User: The target is the ribonuclease P protein component from Capnocytophaga canimorsus, possibly one domain of it: MKTTDKAFGFPKSEKICSRKQIERLFTQGKKIQLFPLTLVYCSMNDFEQEVHFKVLMSVPKRNFKKAVHRNRIKRLMRENYRLQKQILEQIPDKYGFAFIFQGREMPDFKFVSERMKACFEKFIQEVS
The starting binder is a nanobody: QVQLVETGGGLVQPGGSLRLSCTASGFEFDIDGETWYRQAPGKQRELVAVIIEEFDIINYTDSVRGRFTISRDNTKNMVYLQMNSLKPEDTAVYYCNVLGEDSWGQGTQVTVSS

A model of the two together, with the target as the first chain:
Amino acid sequence: MKTTDKAFGFPKSEKICSRKQIERLFTQGKKIQLFPLTLVYCSMNDFEQEVHFKVLMSVPKRNFKKAVHRNRIKRLMRENYRLQKQILEQIPDKYGFAFIFQGREMPDFKFVSERMKACFEKFIQEVS
Amino acid sequence: QVQLVETGGGLVQPGGSLRLSCTASGFEFDIDGETWYRQAPGKQRELVAVIIEEFDIINYTDSVRGRFTISRDNTKNMVYLQMNSLKPEDTAVYYCNVLGEDSWGQGTQVTVSS
Repeated sequence: MKTTDKAFGFPKSEKICSRKQIERLFTQGKKIQLFPLTLVYCSMNDFEQEVHFKVLMSVPKRNFKKAVHRNRIKRLMRENYRLQKQILEQIPDKYGFAFIFQGREMPDFKFVSERMKACFEKFIQEVS
Repeated sequence: QVQLVETGGGLVQPGGSLRLSCTASGFEFDIDGETWYRQAPGKQRELVAVIIEEFDIINYTDSVRGRFTISRDNTKNMVYLQMNSLKPEDTAVYYCNVLGEDSWGQGTQVTVSS
């Protein structure tokens, strides 16, 4: 879209690409498991993170051998995150998130939407 | 319930090698971070090595870098720690763990002495 007035809800600054943050997340994080999603989260207050939240989306290679399928699931997860992330505005601390798709079949948008919302609701409950 | 079992420890001379193995029941190693820790007598448990296979991340505490190698065999559902060039300060009980698991196995004793 080529308008100057549209907000786009998942900028690069909100994506995890740091090895140190990934390592922290997967060695010290906490898990919320609501099939087919696992949400891993960890406080990032000690990192120089400009944004409140950083997120990565993962689809295990052992469950989906073809990259085209993994990328399609990741896009679905990113779209759901973009539409739902405002629920997190009430959280004062900085966090990193990893959403892992652990299903073995292609999901639909509605199923992912319901599970991601439940993951965030439980996250808010655990850290508030 | 997840149960983690560490094997492969023993008594070895300085400069020797050991390979530790970690198996899990009730759980398959996946995208979780798999870790090795060690605890020397009178000391706190410390991180030794981590593997996060989905992101090609492997890291070590500085004192073992270049001597130890962590790996995972997904077909056998096992995590390994290959320990080479062992030193007396590597003497400890070694434990494996996975992200989100609060319970520990019995560990496996590694003793390096001449």
How does it sit?

Expert: All structures and binding effects here are computed, with no experimental measurement behind them. Numbering runs sequentially along each chain, not by an antibody scheme.

The binder's CDR2 lies along a target helix: V50, I52, F55, I57 and N59 together cover the target's R19, I22, E23, F26 and T27. L99 in CDR3 reaches across the target's F26, T27, G29, K31 and V40. In CDR1, E28 and D30 form salt bridges with target R62, and D32 with target K31.

User: The first trial edits the binder from F to L at position 55, where the ring rests on target I22, F26 and L56. What happens?

Expert: The edit is predicted to impair binding, and the variant has no reliable pose. Leucine is still hydrophobic, but may be too small to cover this patch. The start remains the running best.

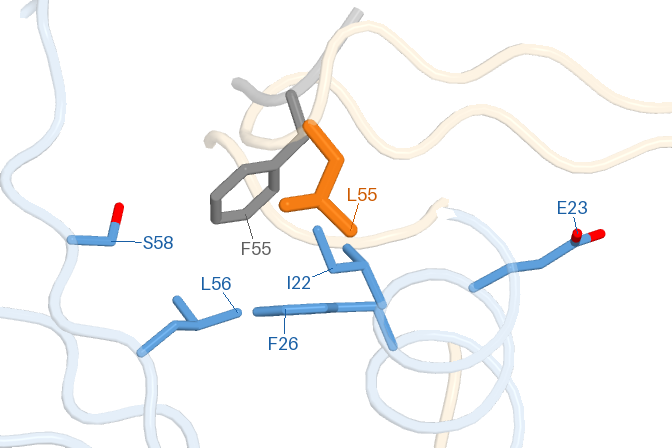
F to L at position 55, overlaid on the earlier pose near target I22, F26 and L56, with the old side chain gray, the new one orange and target residues blue. The close-ups each come from a single predicted structure, whose polar contacts are dashed; only those that persist from model to model count as bonds in the text.

User: What about T to L at position 35, which only grazes target T27?

Expert: This variant is less likely to bind, by the model. No trustworthy pose emerges, so contacts cannot tell us why. T35 stays.

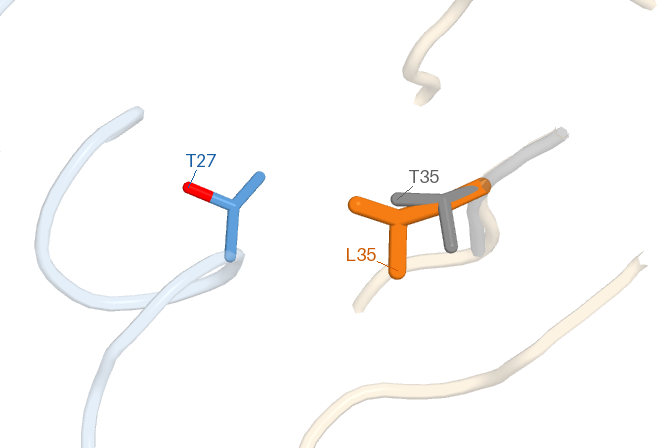
T to L at position 35, overlaid on the earlier pose beside target T27.

User: And F to Y at position 55, against target I22, F26 and L56?

Expert: That is predicted to be damaging, again with an uncertain pose. Tyrosine adds a hydroxyl, which may be costly to bury among nonpolar side chains.

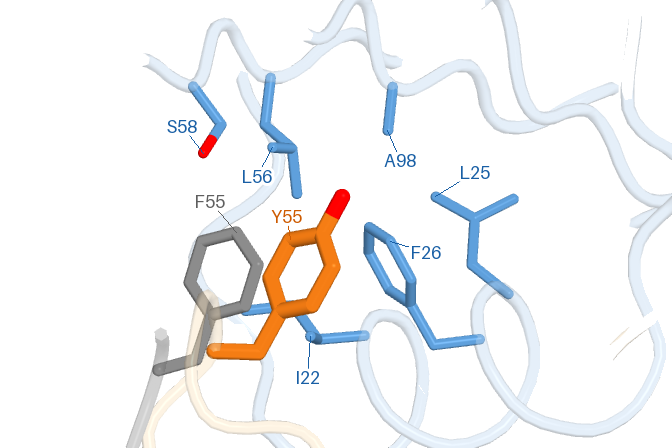
F to Y at position 55, overlaid on the earlier pose near target I22, F26 and L56.

User: Next is D to N at position 30. The aspartate lies against target R62, forms a salt bridge with it and hydrogen-bonds to target Q102.

Expert: The edit is predicted to improve binding greatly, and it enters the running best. N30 keeps the bond to Q102 and now touches target N63. Target R62 trades its salt bridges with binder residues 28 and 30 for one with binder E34, while binder E54 gains a hydrogen bond to the backbone of target V59. A neutral amide, able to donate as well as accept hydrogen bonds, may let this acidic loop settle differently.

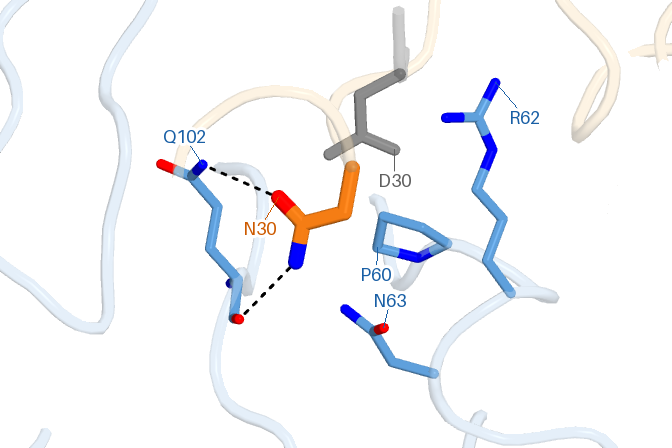
D to N at position 30, with target R62, N63 and Q102.

User: In that design, I52 touches target I22, E23 and F26. What does I to V at position 52 do?

Expert: It makes the design less likely to bind, by the model. Valine touches only F26, so the missing carbon probably costs it the reach to the rest of that helix face. I52 stays.

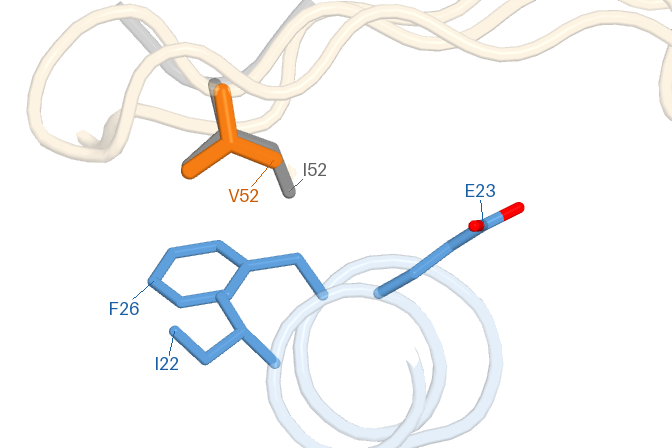
I to V at position 52, with target I22, E23 and F26.

User: How about G to L at position 100? The glycine just brushes target G29 and K31.

Expert: This is predicted to be advantageous, and L100 joins N30 in the running best. The leucine lies against target T27, Q28 and G29, likely covering surface at the helix's end that glycine leaves open. Elsewhere, binder F55 gains contact with target S58, and binder D32 loses its packing against target F26.

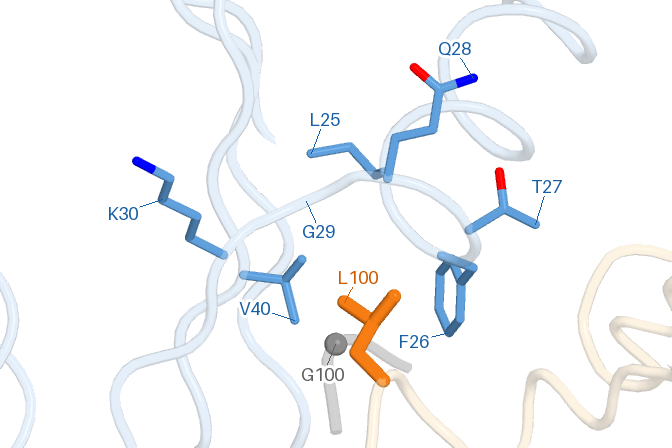
G to L at position 100, with target T27, Q28 and G29.

User: Take I to F at position 57, which sits on target R19 and I22.

Expert: Binding is predicted to be impaired, so the edit is dropped. The ring touches R19 and E23 but leaves I22, and binder I52 and F55 lose I22 too. The bulkier side chain seems to disturb the whole cluster around that residue.

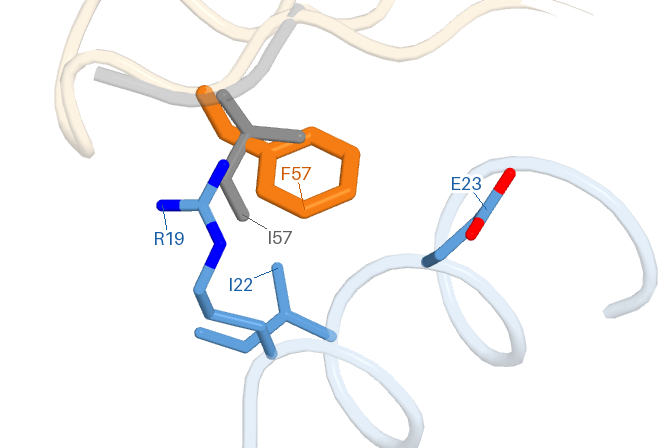
I to F at position 57, with target R19, I22 and E23.

User: In the running best, N30 now hydrogen-bonds to target R104. What comes of N to D at position 30?

Expert: The variant is far less likely to bind, by the model. The pose shifts, with D30 touching target P60 and K61 and bonding to the backbone of K61 and R62. Binder E34 loses its salt bridge to R62, and binder E54 loses its contacts with target S58 and V59. The charge appears to favor a poorer arrangement, despite the basic residues nearby.

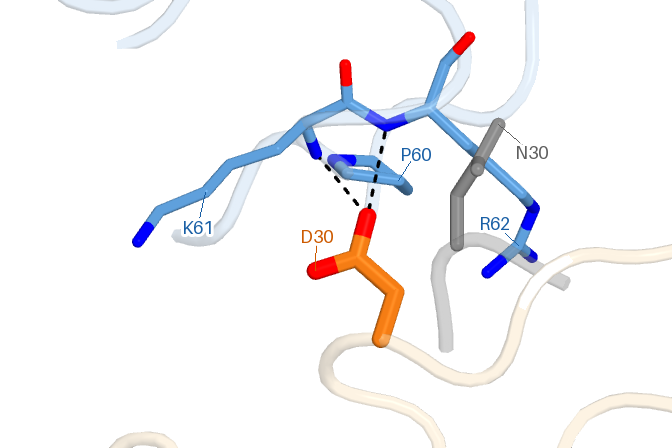
N to D at position 30, with the old binder overlaid on the new pose near target P60, K61 and R62.

User: And N to G at position 30, in place of that same R104 partner?

Expert: It is predicted to be severely damaging. Glycine only skims target R62, which again pairs with binder E28 instead of E34, and binder E54 loses its bond to target V59. Removing the charge is apparently not enough: the amide itself seems to matter. N30 stays.

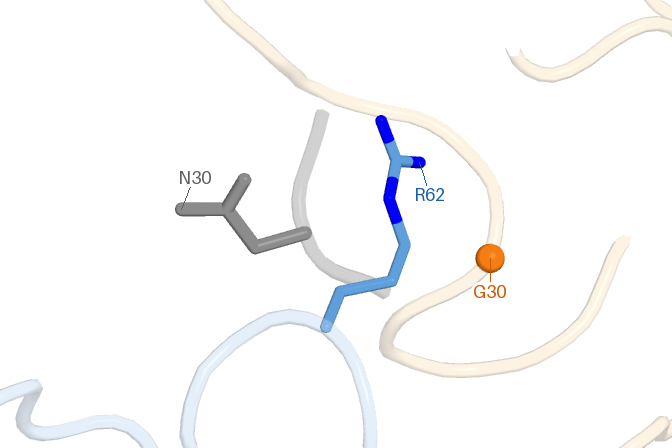
N to G at position 30, with the old binder overlaid on the new pose near target R62.

User: What of D to E at position 32, which lightly touches target F26 and R62?

Expert: The edit is predicted to be tolerated, with about the same outcome, and is not kept. The longer glutamate rests on F26 and forms a salt bridge with R62. These contacts bring no clear gain, perhaps because fixing a flexible, charged side chain has its own cost.

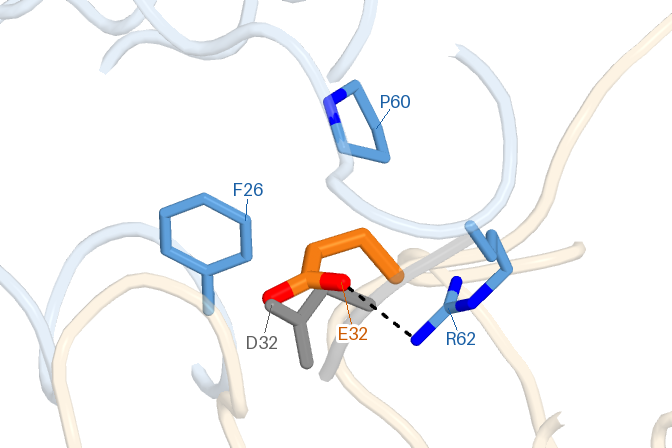
D to E at position 32, with target F26 and R62.

User: This trial combines D to G at position 32 and D to E at position 102. Binder D32 grazes target F26 and R62, and binder D102 has no consistent partner.

Expert: Together they are predicted to improve binding, and both enter the running best. G32 only brushes F26, and E102 still has no lasting contact. Binder I31 gains target P60, while binder E54 loses its bond to target V59 and binder F55 leaves target S58. The contacts do not explain the gain well, and neither edit can be credited alone.

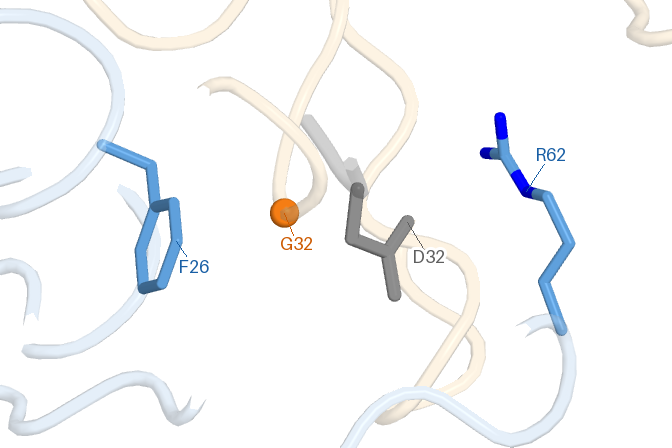
D to G at position 32, with target F26 and R62.

User: Now E to Y at position 54 comes with L to Y at position 100. E54 hydrogen-bonds to target S58, and L100 here covers target F26, T27, G29 and V40.

Expert: The pair is predicted to impair binding heavily, and no dependable pose is found. Two large rings may crowd the interface, but either edit could be responsible. Neither is kept.

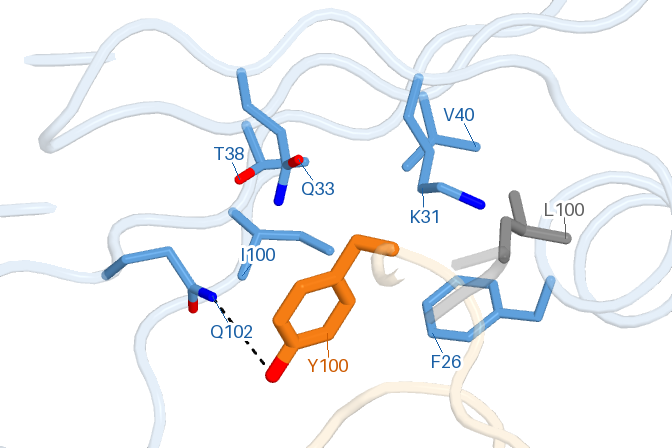
L to Y at position 100, with target F26, K31 and V40 among the surrounding residues.

User: How does F to Y at position 55 fare in the present running best, where F55 touches target I22 and L56?

Expert: By the model, it is less likely to bind. This time there is a pose: Y55 keeps both contacts, and its backbone hydrogen-bonds to target R19. Since the packing survives, the hydroxyl is again a plausible culprit. F55 stays.

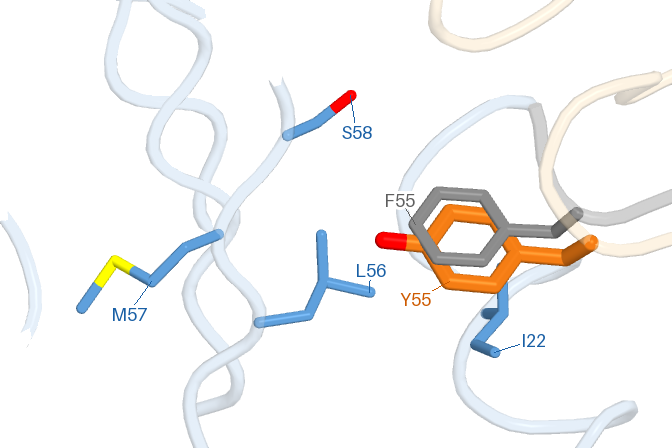
F to Y at position 55, with target I22, L56 and S58.

User: What about E to I at position 54 alone, where the glutamate bonds to target S58?

Expert: The edit is predicted to be damaging and is dropped. Isoleucine meets target P60 and I100 but cannot make that side-chain hydrogen bond. Binder I31 moves from P60 to target I100, binder L99 moves from target I100 to K31, and binder D56 loses its backbone bond to target R19. Binder Y37 gains a bond to the backbone of target T27, but the reshuffling apparently does not repay the losses.

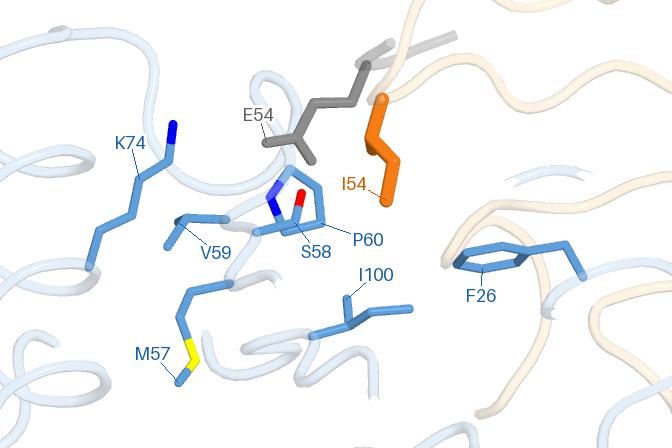
E to I at position 54, with target S58, P60 and I100.

User: And G to V at position 33, which makes slight contact with target F26?

Expert: The design is about as likely to bind as before, by the model, so G33 stays. Valine sits more fully on F26, binder F29 gains a backbone bond to target R62, and binder I31 swaps target P60 for I100. There seems to be room here, but little reward for filling it.

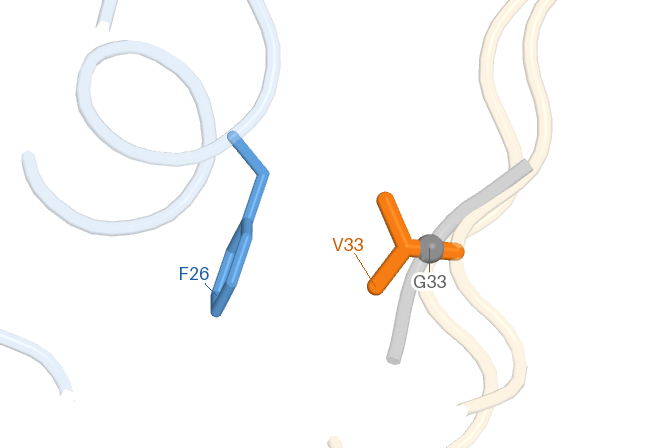
G to V at position 33, with target F26.

User: Consider E to I at position 28 with E to S at position 101. E28 grazes target Q102 and R104, and E101 forms a salt bridge with target K31.

Expert: The combination is predicted to impair binding and is not kept. I28 has no stable contact, and S101 only brushes K31. Binder L99 loses target I100, while binder F55 gains a backbone bond to target R19. The lost salt bridge is a reasonable suspect, though this trial cannot separate the edits.

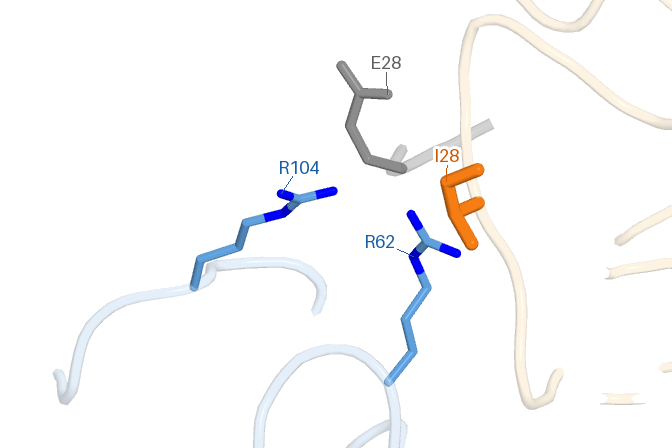
E to I at position 28, with target R62 and R104.

User: Which design is best overall?

Expert: It carries D to N at position 30, D to G at position 32, G to L at position 100 and D to E at position 102: QVQLVETGGGLVQPGGSLRLSCTASGFEFNIGGETWYRQAPGKQRELVAVIIEEFDIINYTDSVRGRFTISRDNTKNMVYLQMNSLKPEDTAVYYCNVLLEESWGQGTQVTVSS

By the model, it is far more likely to bind than the start, and its interface is confidently predicted. One possible strain remains, with binder R72 close to the like-charged target R62.

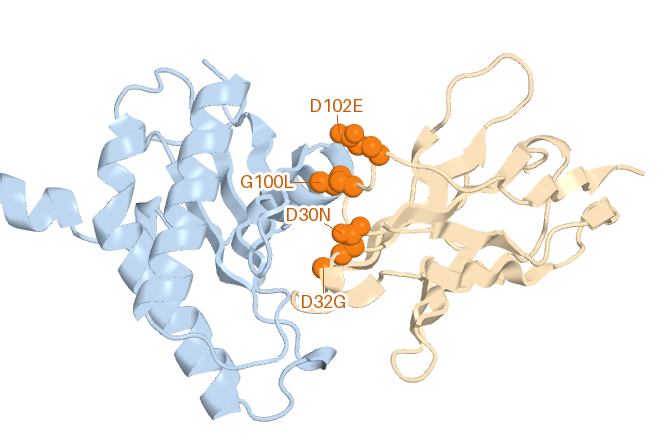
The final complex, with the target pale blue, the binder pale orange and side chains that differ from the start as orange spheres.

User: So what does this target want from a binder?

Expert: The predictions favor well-fitted hydrophobic cover over the target's I22, F26, T27 and neighboring strands. That means isoleucine at binder positions 52 and 57, phenylalanine at 55 against target I22 and L56, and leucines at 99 and 100 around target F26.

At the edges, they favor a neutral amide at binder position 30, although its partner varies between structures and is target K31 and Q33 in the final one. The best design also keeps polar links from binder E54 to target S58, N59 to target E23 and E101 to target K31.

They disfavor aspartate or glycine at 30, leucine at 35, valine at 52, isoleucine at 54, leucine or tyrosine at 55, phenylalanine at 57, and tyrosines together at 54 and 100. Extra contact at 32 or 33 brings no clear predicted gain, and although this surface is basic, an added salt bridge alone does not make a design more likely to bind, by the model.